A glutamate stands out among the phenylalanines and isoleucines on a helical face of MraZ, a transcriptional regulator from Flavobacteriales. That face and a neighboring strand were the site for a nanobody. All structures and effects on binding here were computed, reflecting a model's judgment of the interface rather than any measurement.

Target sequence: MAGLVGEFEVRLDSKGRFLFPSGLRKQLAPTAQRDFMLNKGFEDCLTLYPIMDWEKMSERLSKMNLFKPKNRMFYRLFHQGAKQVALDNAGRVLIPTAHAERIGLGQEVMLIAYNDRVEIWDKSKYFSMIEENITDFADLANEVMGDLDEPKE

Starting nanobody: QVQLQESGGGLVQPGGSLRLSCAASGRISFIYFMSWFRQAPGKEREFVAVAGFSKGKTFYADSVQGRFTVSRDDAKNTVYLQMNSLKPEDTAVYYCAILAVVGEPPSRIYWGQGTQVTVSS

Computed backbone of the complex, before any changes:
């Protein structure tokens, strides 16, 4: 299976749960459908890994030279606040209160899927981050168009 | 499916003004950026202006700064380019482009068909 892809808007219920998007769930391998590892991301977000992808990354990290300070910092951040979560019978994921508070997560949430992970962002913070890169959009849009597609005529 | 319809192009004398508009239609869930690019004959397409979704969040190419104003009307999914103090160098086909989520993610860049602006005596 190719890596995960997509942006999904979800809303937390009063208990801090969101419905896992069907378009994202369809991208998961049948053996990896229900269990995830949630941790603090390196940015102002949370990161959700299908449990098998987490296990692969943990195996790779176990081989790092932890006498190097940068490697220790990365290892610590990768495991920071790690908590296994699962879909409930209704297909929802609970975001623990402590994780939500750490990133200031409101009820409107963006899920950003790519590669082996799903980032979980407060919607307002995500939109602001995108807008702060408005100058990069100008350069990126022109470069991407040059490599991929022409304007429609 | 998304369609972008530019309008407002035409022939104008140096020093004149034109206002371009581009309406986006289709199953658009959210538009992050609405922008204008242009391509003069024999040249590469270049960036002109972009508006973010927050009020007043804009960015302009140096060549148009102070003369052009980009704005958007989110109720109509429409971006405008007010072009003042036009110069012969502004002659080009102007394209609108948006970064948007259409239906379901991911967001993508969508382009219009272009409208001709000619600045000549």
């Amino acid at each position: 299976m190719a890596g995960l892809v997509g942006e999904f808007e979800v809303r937390l219920d009063s208990k801090g749960r969101f419905l896992f998007p069907s378009g994202l769930r369809k991208q998961l391998a049948p053996t990896a459908q229900r269990d995830f590892m949630l941790n603090k991301g390196f940015e102002d977000c949370l990161t959700l890994y299908p449990i098998m992808d987490w296990e692969k990354m943990s195996e790779r990290l176990s081989k790092m030279n932890l006498f190097k300070p940068k490697n220790r910092m990365f290892y610590r951040l990768f495991h920071q606040g790690a908590k296994q979560v699962a879909l409930d019978n209704a297909g929802r994921v609970l975001i623990p209160t402590a994780h939500a508070e750490r990133i200031g997560l409101g009820q409107e949430v963006m899920l950003i899927a790519y590669n082996d992970r799903v980032e979980i962002w407060d919607k307002s913070k995500y939109f602001s981050m995108i807008e702060e890169n408005i100058t990069d959009f100008a350069d990126l849009a022109n470069e991407v168009m040059g490599d991929l597609d022409e304007p429609k005529e | 499916q998304v369609q972008l319809q530019e309008s407002g192009g035409g022939l104008v004398q140096p020093g004149g003004s034109l206002r371009l508009s581009c309406a986006a239609s289709g199953r658009i869930s959210f538009i992050y950026f609405m922008s204008w690019f242009r391509q003069a004959p024999g040249k590469e397409r270049e960036f002109v202006a972009v508006a973010g979704f927050s009020k007043g969040k804009t960015f302009y190419a140096d060549s148009v700064q102070g003369r052009f104003t980009v704005s958007r009307d989110d109720a109509k999914n429409t971006v405008y380019l007010q072009m003042n103090s036009l110069k012969p160098e502004d002659t080009a086909v102007y394209y609108c482009a948006i970064l948007a989520v259409v239906g379901e993610p991911p967001s993508r860049i969508y382009w219009g068909q272009g409208t001709q602006v000619t600045v000549s005596s």

Numbering runs sequentially along each chain, without an antibody scheme. All changes were in the nanobody, whose starting sequence was the first lead.

## Candidate 1

Pro105→Arg replaced a CDR3 proline that rested on the target's strand at Gly6 and Glu7. Benchmarked against the current lead, the variant ranked lower for predicted binding. No reliable pose emerged; arginine may have been too long to fit, despite the nearby negative charge.

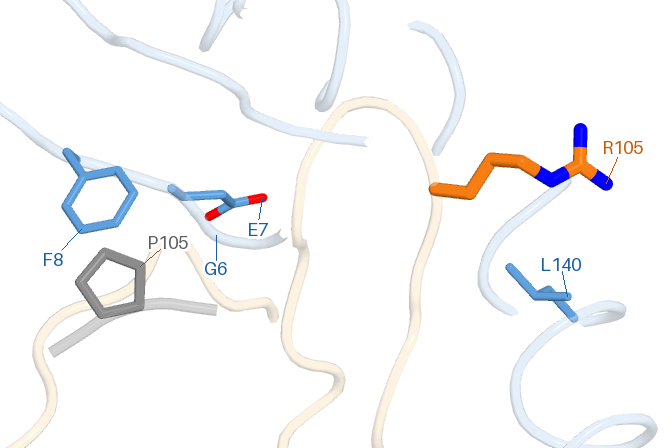
Pro105→Arg overlaid near target Gly6, Glu7 and Phe8, with the old side chain gray, the new one orange and target residues blue. These views use one predicted model apiece and draw its polar contacts as dashes; the text goes by what most predictions agree on, which may be fewer bonds.

## Candidate 2

Ser35→Thr altered a CDR1 residue that only grazed target Phe137. The binding outlook was likely negative, and the model could not place the nanobody with confidence. The added methyl group possibly crowded a tight space.

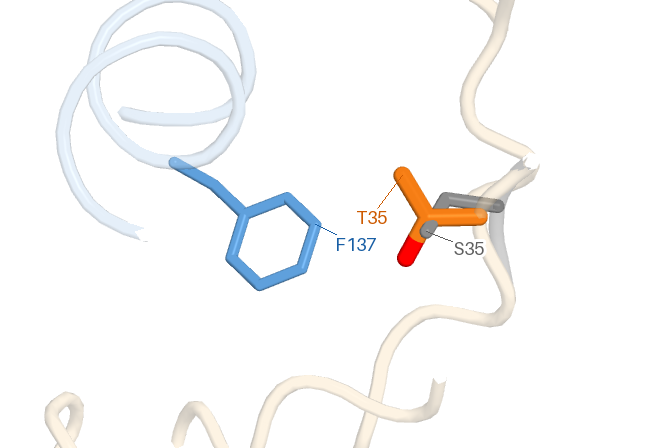
Ser35→Thr overlaid beside target Phe137.

## Candidate 3

Pro105→Met returned to the proline lying against target Gly6 and Glu7. This change was predicted to weaken the interaction, and left the pose uncertain. Methionine is uncharged, so length seemed the likelier problem it shared with arginine.

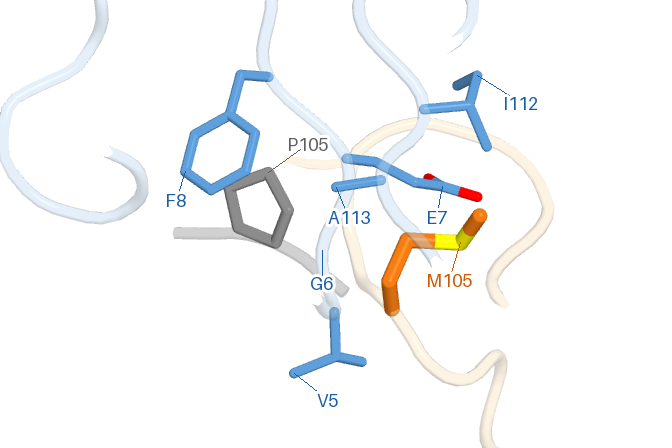
Pro105→Met overlaid near target Val5, Gly6, Glu7 and Phe8.

## Candidate 4

Ala51→Ser added a hydroxyl to a CDR2 residue in faint contact with target Ile134. The variant was expected to fall short of the current lead in binding. It had no dependable pose, and so marginal a contact did not explain the loss.

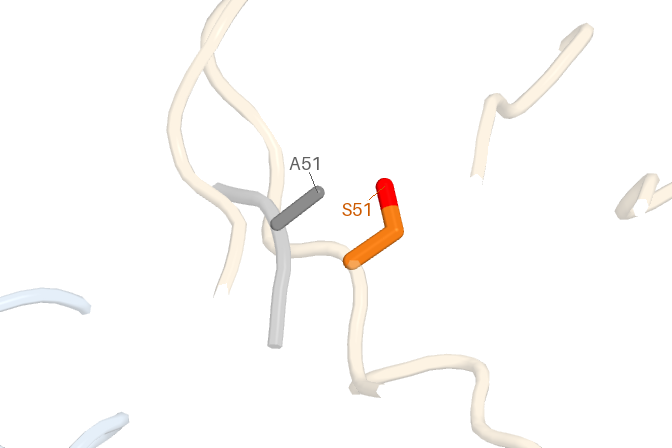
Ala51→Ser, with no target residue close enough to be drawn.

## Candidate 5

Ala51→Pro/Phe53→Tyr/Phe59→Asn/Leu99→Phe altered three CDR2 residues and one in CDR3. Ala51 had brushed target Ile134, and Phe53 had lain against target Phe127 and Glu131, hydrogen-bonding to the latter through the backbone. Phe59 had covered target Ile134, Thr135 and Ala138, while Leu99 met target Phe137.

Calculations indicated that the set disfavored complex formation. No convincing pose resulted, and no single change could be blamed.

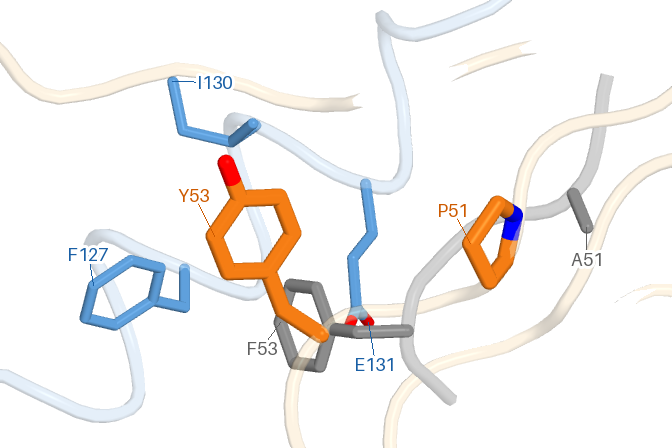
Phe53→Tyr and Ala51→Pro, with target Phe127, Ile130 and Glu131.

## Candidate 6

Phe53→Val shrank the CDR2 residue that contacted target Phe127 and Glu131. In the model, this rendered the nanobody less potent at binding, with no settled pose. Valine branches close to the main chain, which may have disturbed the backbone hydrogen bond to target Glu131.

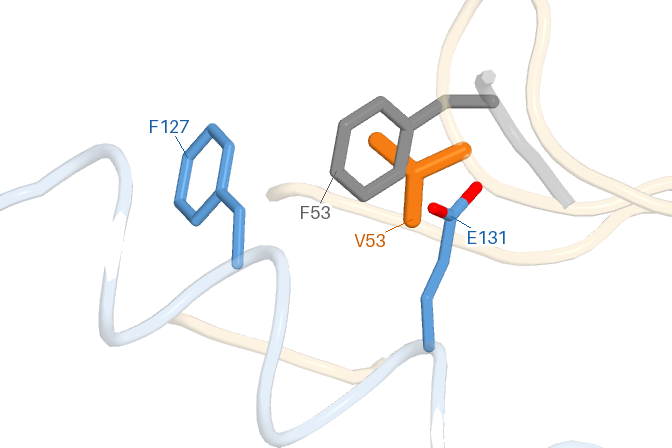
Phe53→Val overlaid near target Phe127 and Glu131.

## Candidate 7

Pro105→Ser put a small polar residue where proline met target Gly6 and Glu7. The variant ranked above the current lead for predicted binding and replaced it.

Serine itself hardly touched the strand, but its CDR3 neighbors did: Val101 reached target Glu7, Glu104 met target Phe8, and Pro106 settled on target Gly6. Framework Arg45 and Trp111 lost contact with target Met145. Removing the proline ring without adding bulk probably let the loop lie closer along the strand.

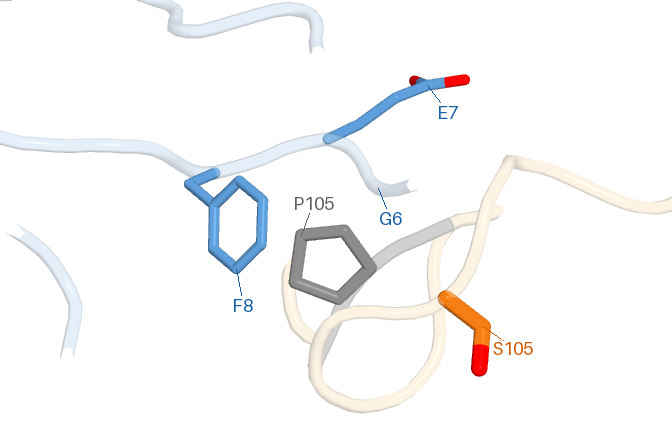
Pro105→Ser beside target Gly6, Glu7 and Phe8.

## Candidate 8

Tyr32→Ala removed a CDR1 ring that lay against target Glu7, Tyr126, Phe127 and Ile130 and hydrogen-bonded to Glu7. The outlook for binding was strongly negative, and no trustworthy pose remained. A methyl group presumably could not fill the space between the target's strand and helix.

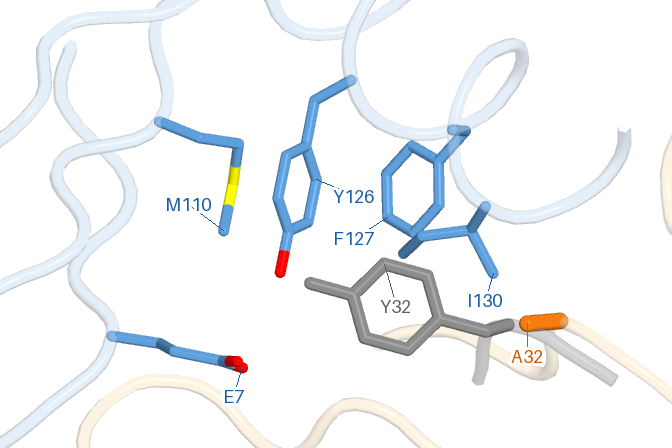
Tyr32→Ala among target Glu7, Met110, Tyr126, Phe127 and Ile130.

## Candidate 9

Tyr32→Asn/Ser35→Thr/Phe53→Ile/Lys57→Arg spanned CDR1 and CDR2. Tyr32 had bridged the target's strand and helix, Ser35 now rested on target Phe137, Phe53 met target Phe127 and Glu131, and Lys57 lay along target Glu131 and Ile134.

Together the changes were predicted to weaken the interaction greatly, leaving the pose unresolved. Loss of the Tyr32 ring was a plausible contributor, though the effects could not be separated.

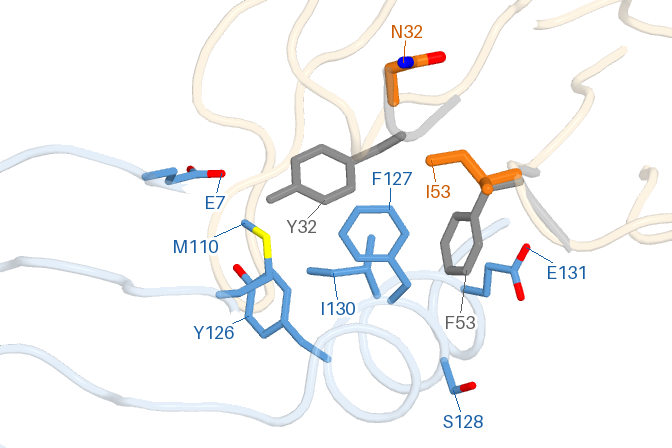
Tyr32→Asn and Phe53→Ile overlaid near target Glu7, Tyr126, Phe127, Ile130 and Glu131.

## Candidate 10

Phe30→Tyr added a hydroxyl to a CDR1 ring touching target Glu9, Met110 and Phe127. The variant was expected to surpass the current lead in binding, and was carried forward.

Tyrosine kept those contacts, reached target Lys123 and hydrogen-bonded to target Glu9. Elsewhere, Glu104 formed a backbone-to-backbone hydrogen bond with target Glu7, while Tyr32 slipped off target Tyr126. A ring with a polar tip probably suited this boundary between hydrophobic and charged surface.

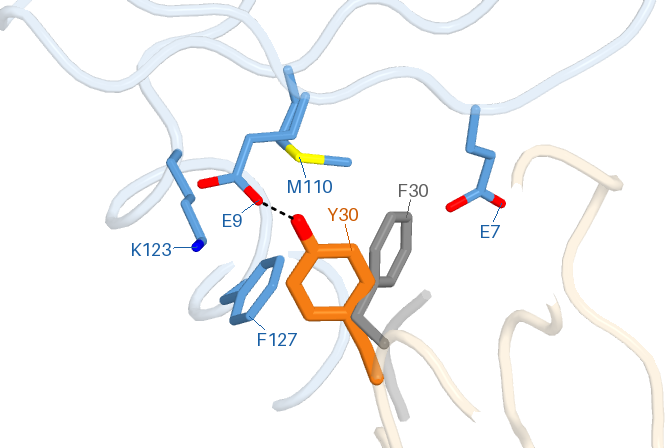
Phe30→Tyr with target Glu7, Glu9, Met110, Lys123 and Phe127.

## Candidate 11

Pro106→Ser replaced the remaining CDR3 proline, which sat on target Val5 and Gly6. By calculation, the change disfavored complex formation. The nanobody adopted a different pose, with serine just brushing target Phe42 and Glu43. This proline's packing or stiffness may have helped hold the loop in place.

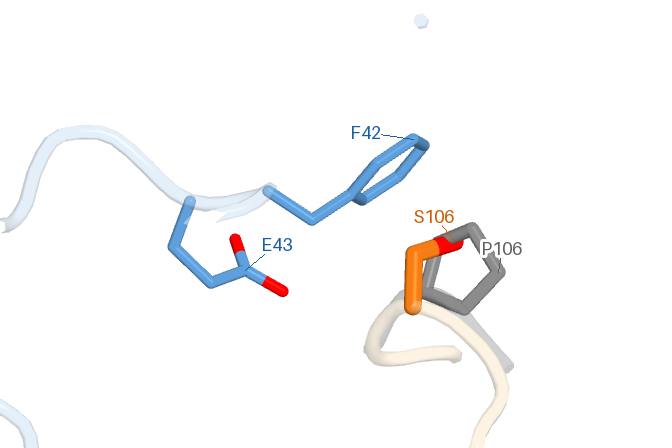
Pro106→Ser near target Phe42 and Glu43, with the earlier nanobody laid onto the variant's pose.

## Candidate 12

Ser54→Val changed a CDR2 residue that hydrogen-bonded to target Glu131 through both side chain and backbone. It rendered the modelled nanobody far less potent at binding, without a credible pose. Valine offers no side-chain hydrogen bond, and its branching may have strained the loop.

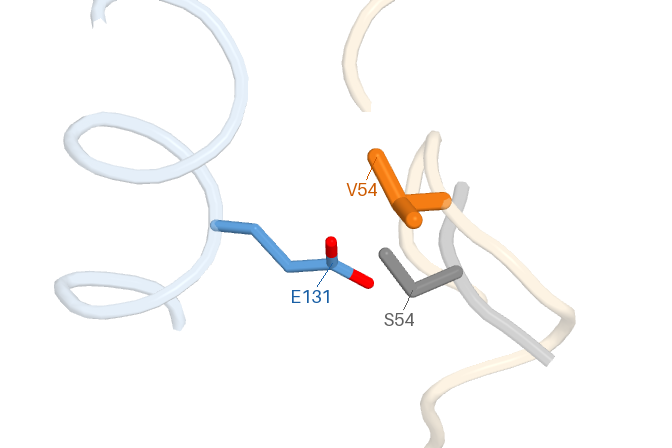
Ser54→Val beside target Glu131.

## Candidate 13

Tyr32→Glu exchanged the ring that now contacted target Phe127 and Ile130 and hydrogen-bonded to target Glu7. The variant ranked far below the current lead for predicted binding, and its placement was uncertain. As with alanine, the aromatic packing was probably missed, and repulsion from target Glu7 may have added to the cost.

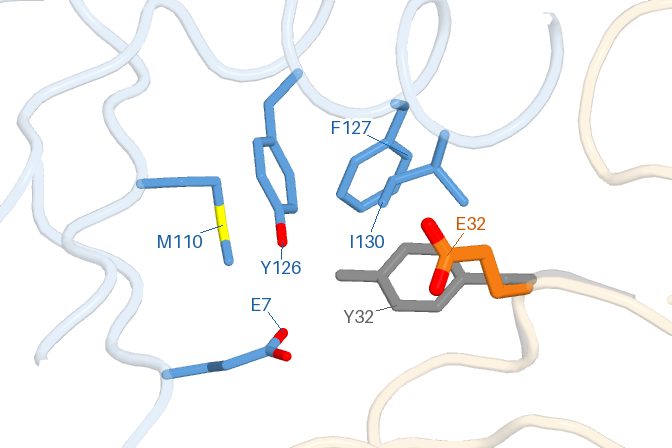
Tyr32→Glu overlaid among target Glu7, Met110, Tyr126, Phe127 and Ile130.

## Candidate 14

Phe53→Gly removed the side chain lying against target Phe127 and Glu131. The binding outlook was likely neutral, so the current lead stayed.

Glycine scarcely touched target Glu131, but Lys55 and Gly56 gained backbone hydrogen bonds to it, and Tyr32 regained target Tyr126. These gains apparently offset the lost ring, suggesting that loop shape mattered more here than bulk.

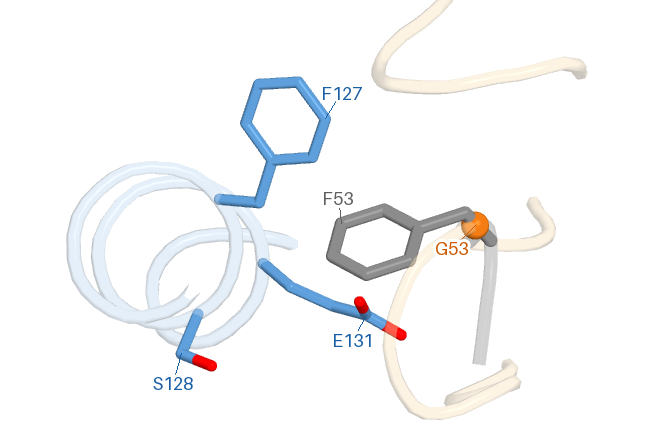
Phe53→Gly near target Phe127, Ser128 and Glu131.

## Candidate 15

Ser54→Tyr enlarged the serine that hydrogen-bonded to target Glu131. The change was predicted to strengthen the interaction, and the variant became the current lead.

Tyrosine kept the backbone bond, lay across target Ser124, Phe127 and Ser128, and hydrogen-bonded to Ser124. Lys55, Gly56 and Lys57 added backbone bonds to target Glu131, although Phe53 stopped packing against it and Tyr30 left target Met110. Unlike valine, tyrosine could reach along the helix, probably anchoring the loop around the glutamate.

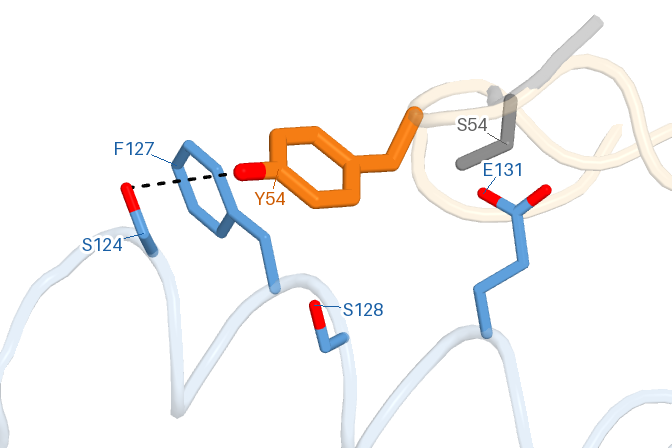
Ser54→Tyr with target Ser124, Phe127, Ser128 and Glu131.

## Candidate 16

Phe53→Lys/Lys55→Leu/Phe59→Leu/Val101→Arg combined three CDR2 changes with one in CDR3. Phe53 had touched target Phe127 and, like Lys55, made a backbone bond to target Glu131. Phe59 had covered target Ile134 and Thr135, and Val101 met target Glu7. The variant was expected to outdo the current lead in binding, and all four changes were kept.

Arg101 formed salt bridges with target Glu7 and Glu9, while Tyr30 and Tyr32 lost their hydrogen bonds to those glutamates. Leu55 added packing against target Ser128 and Glu131, Lys53 kept only the backbone bond, and Leu59 preserved its predecessor's contacts. Tyr32 recovered target Tyr126, and Lys57 left target Ile134. Charge pairing and the new leucine packing were plausible contributors, but neither was tested alone.

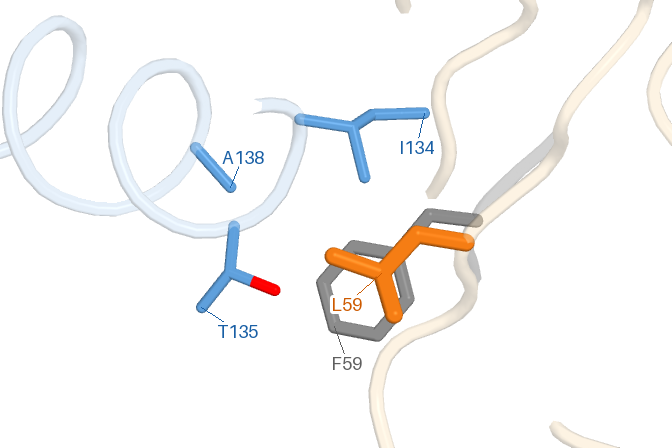
Phe59→Leu against target Ile134, Thr135 and Ala138.

## Candidate 17

Ser107→Thr added a methyl group to a CDR3 residue bonded to target Glu7 through side chain and backbone. Calculations indicated that it was about neutral toward complex formation, and it was not adopted. Both hydrogen bonds persisted, presumably because threonine retains the hydroxyl, and Trp111 regained target Met145 without evident benefit.

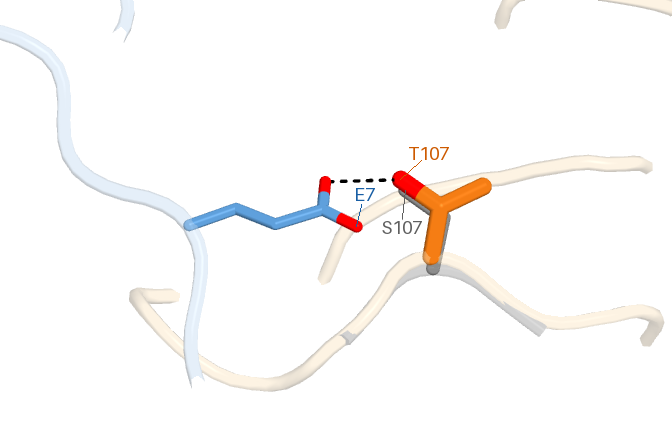
Ser107→Thr beside target Glu7.

## What the target wants

Candidate 16 was the best design, carrying Phe30→Tyr/Phe53→Lys/Ser54→Tyr/Lys55→Leu/Phe59→Leu/Val101→Arg/Pro105→Ser. It ranked far above the start for predicted binding, with a confidently modelled interface.

Final nanobody: QVQLQESGGGLVQPGGSLRLSCAASGRISYIYFMSWFRQAPGKEREFVAVAGKYLGKTLYADSVQGRFTVSRDDAKNTVYLQMNSLKPEDTAVYYCAILARVGESPSRIYWGQGTQVTVSS

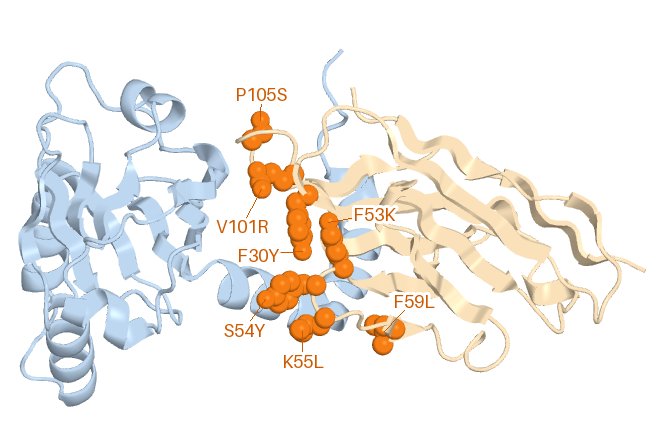
The final complex, with the target pale blue, the nanobody pale orange and side chains that differ from the start as orange spheres.

On the target's helical face, the predictions favored aromatic and hydrophobic cover. Nanobody Tyr30, Tyr32 and Tyr54 gathered around target Phe127, and every replacement tried for Tyr32 was costly. Phe33, Val50, Leu59, Leu99 and Ile109 shared the patch around target Ile134 and Phe137, though these positions were never varied alone. Target Glu131 was best served by backbone hydrogen bonds from nanobody residues 53 to 57, with no ring required at 53.

Along the target's acidic strand, the predictions favored a small residue at nanobody position 105 and proline at 106, and accepted either serine or threonine at 107. Arg101 complemented target Glu7 and Glu9, but was supported only as part of a combination. The changes to avoid, by these predictions, were long side chains at 105, valine at 53 or 54, threonine at 35, serine at 51 or 106, and loss of the ring at 32.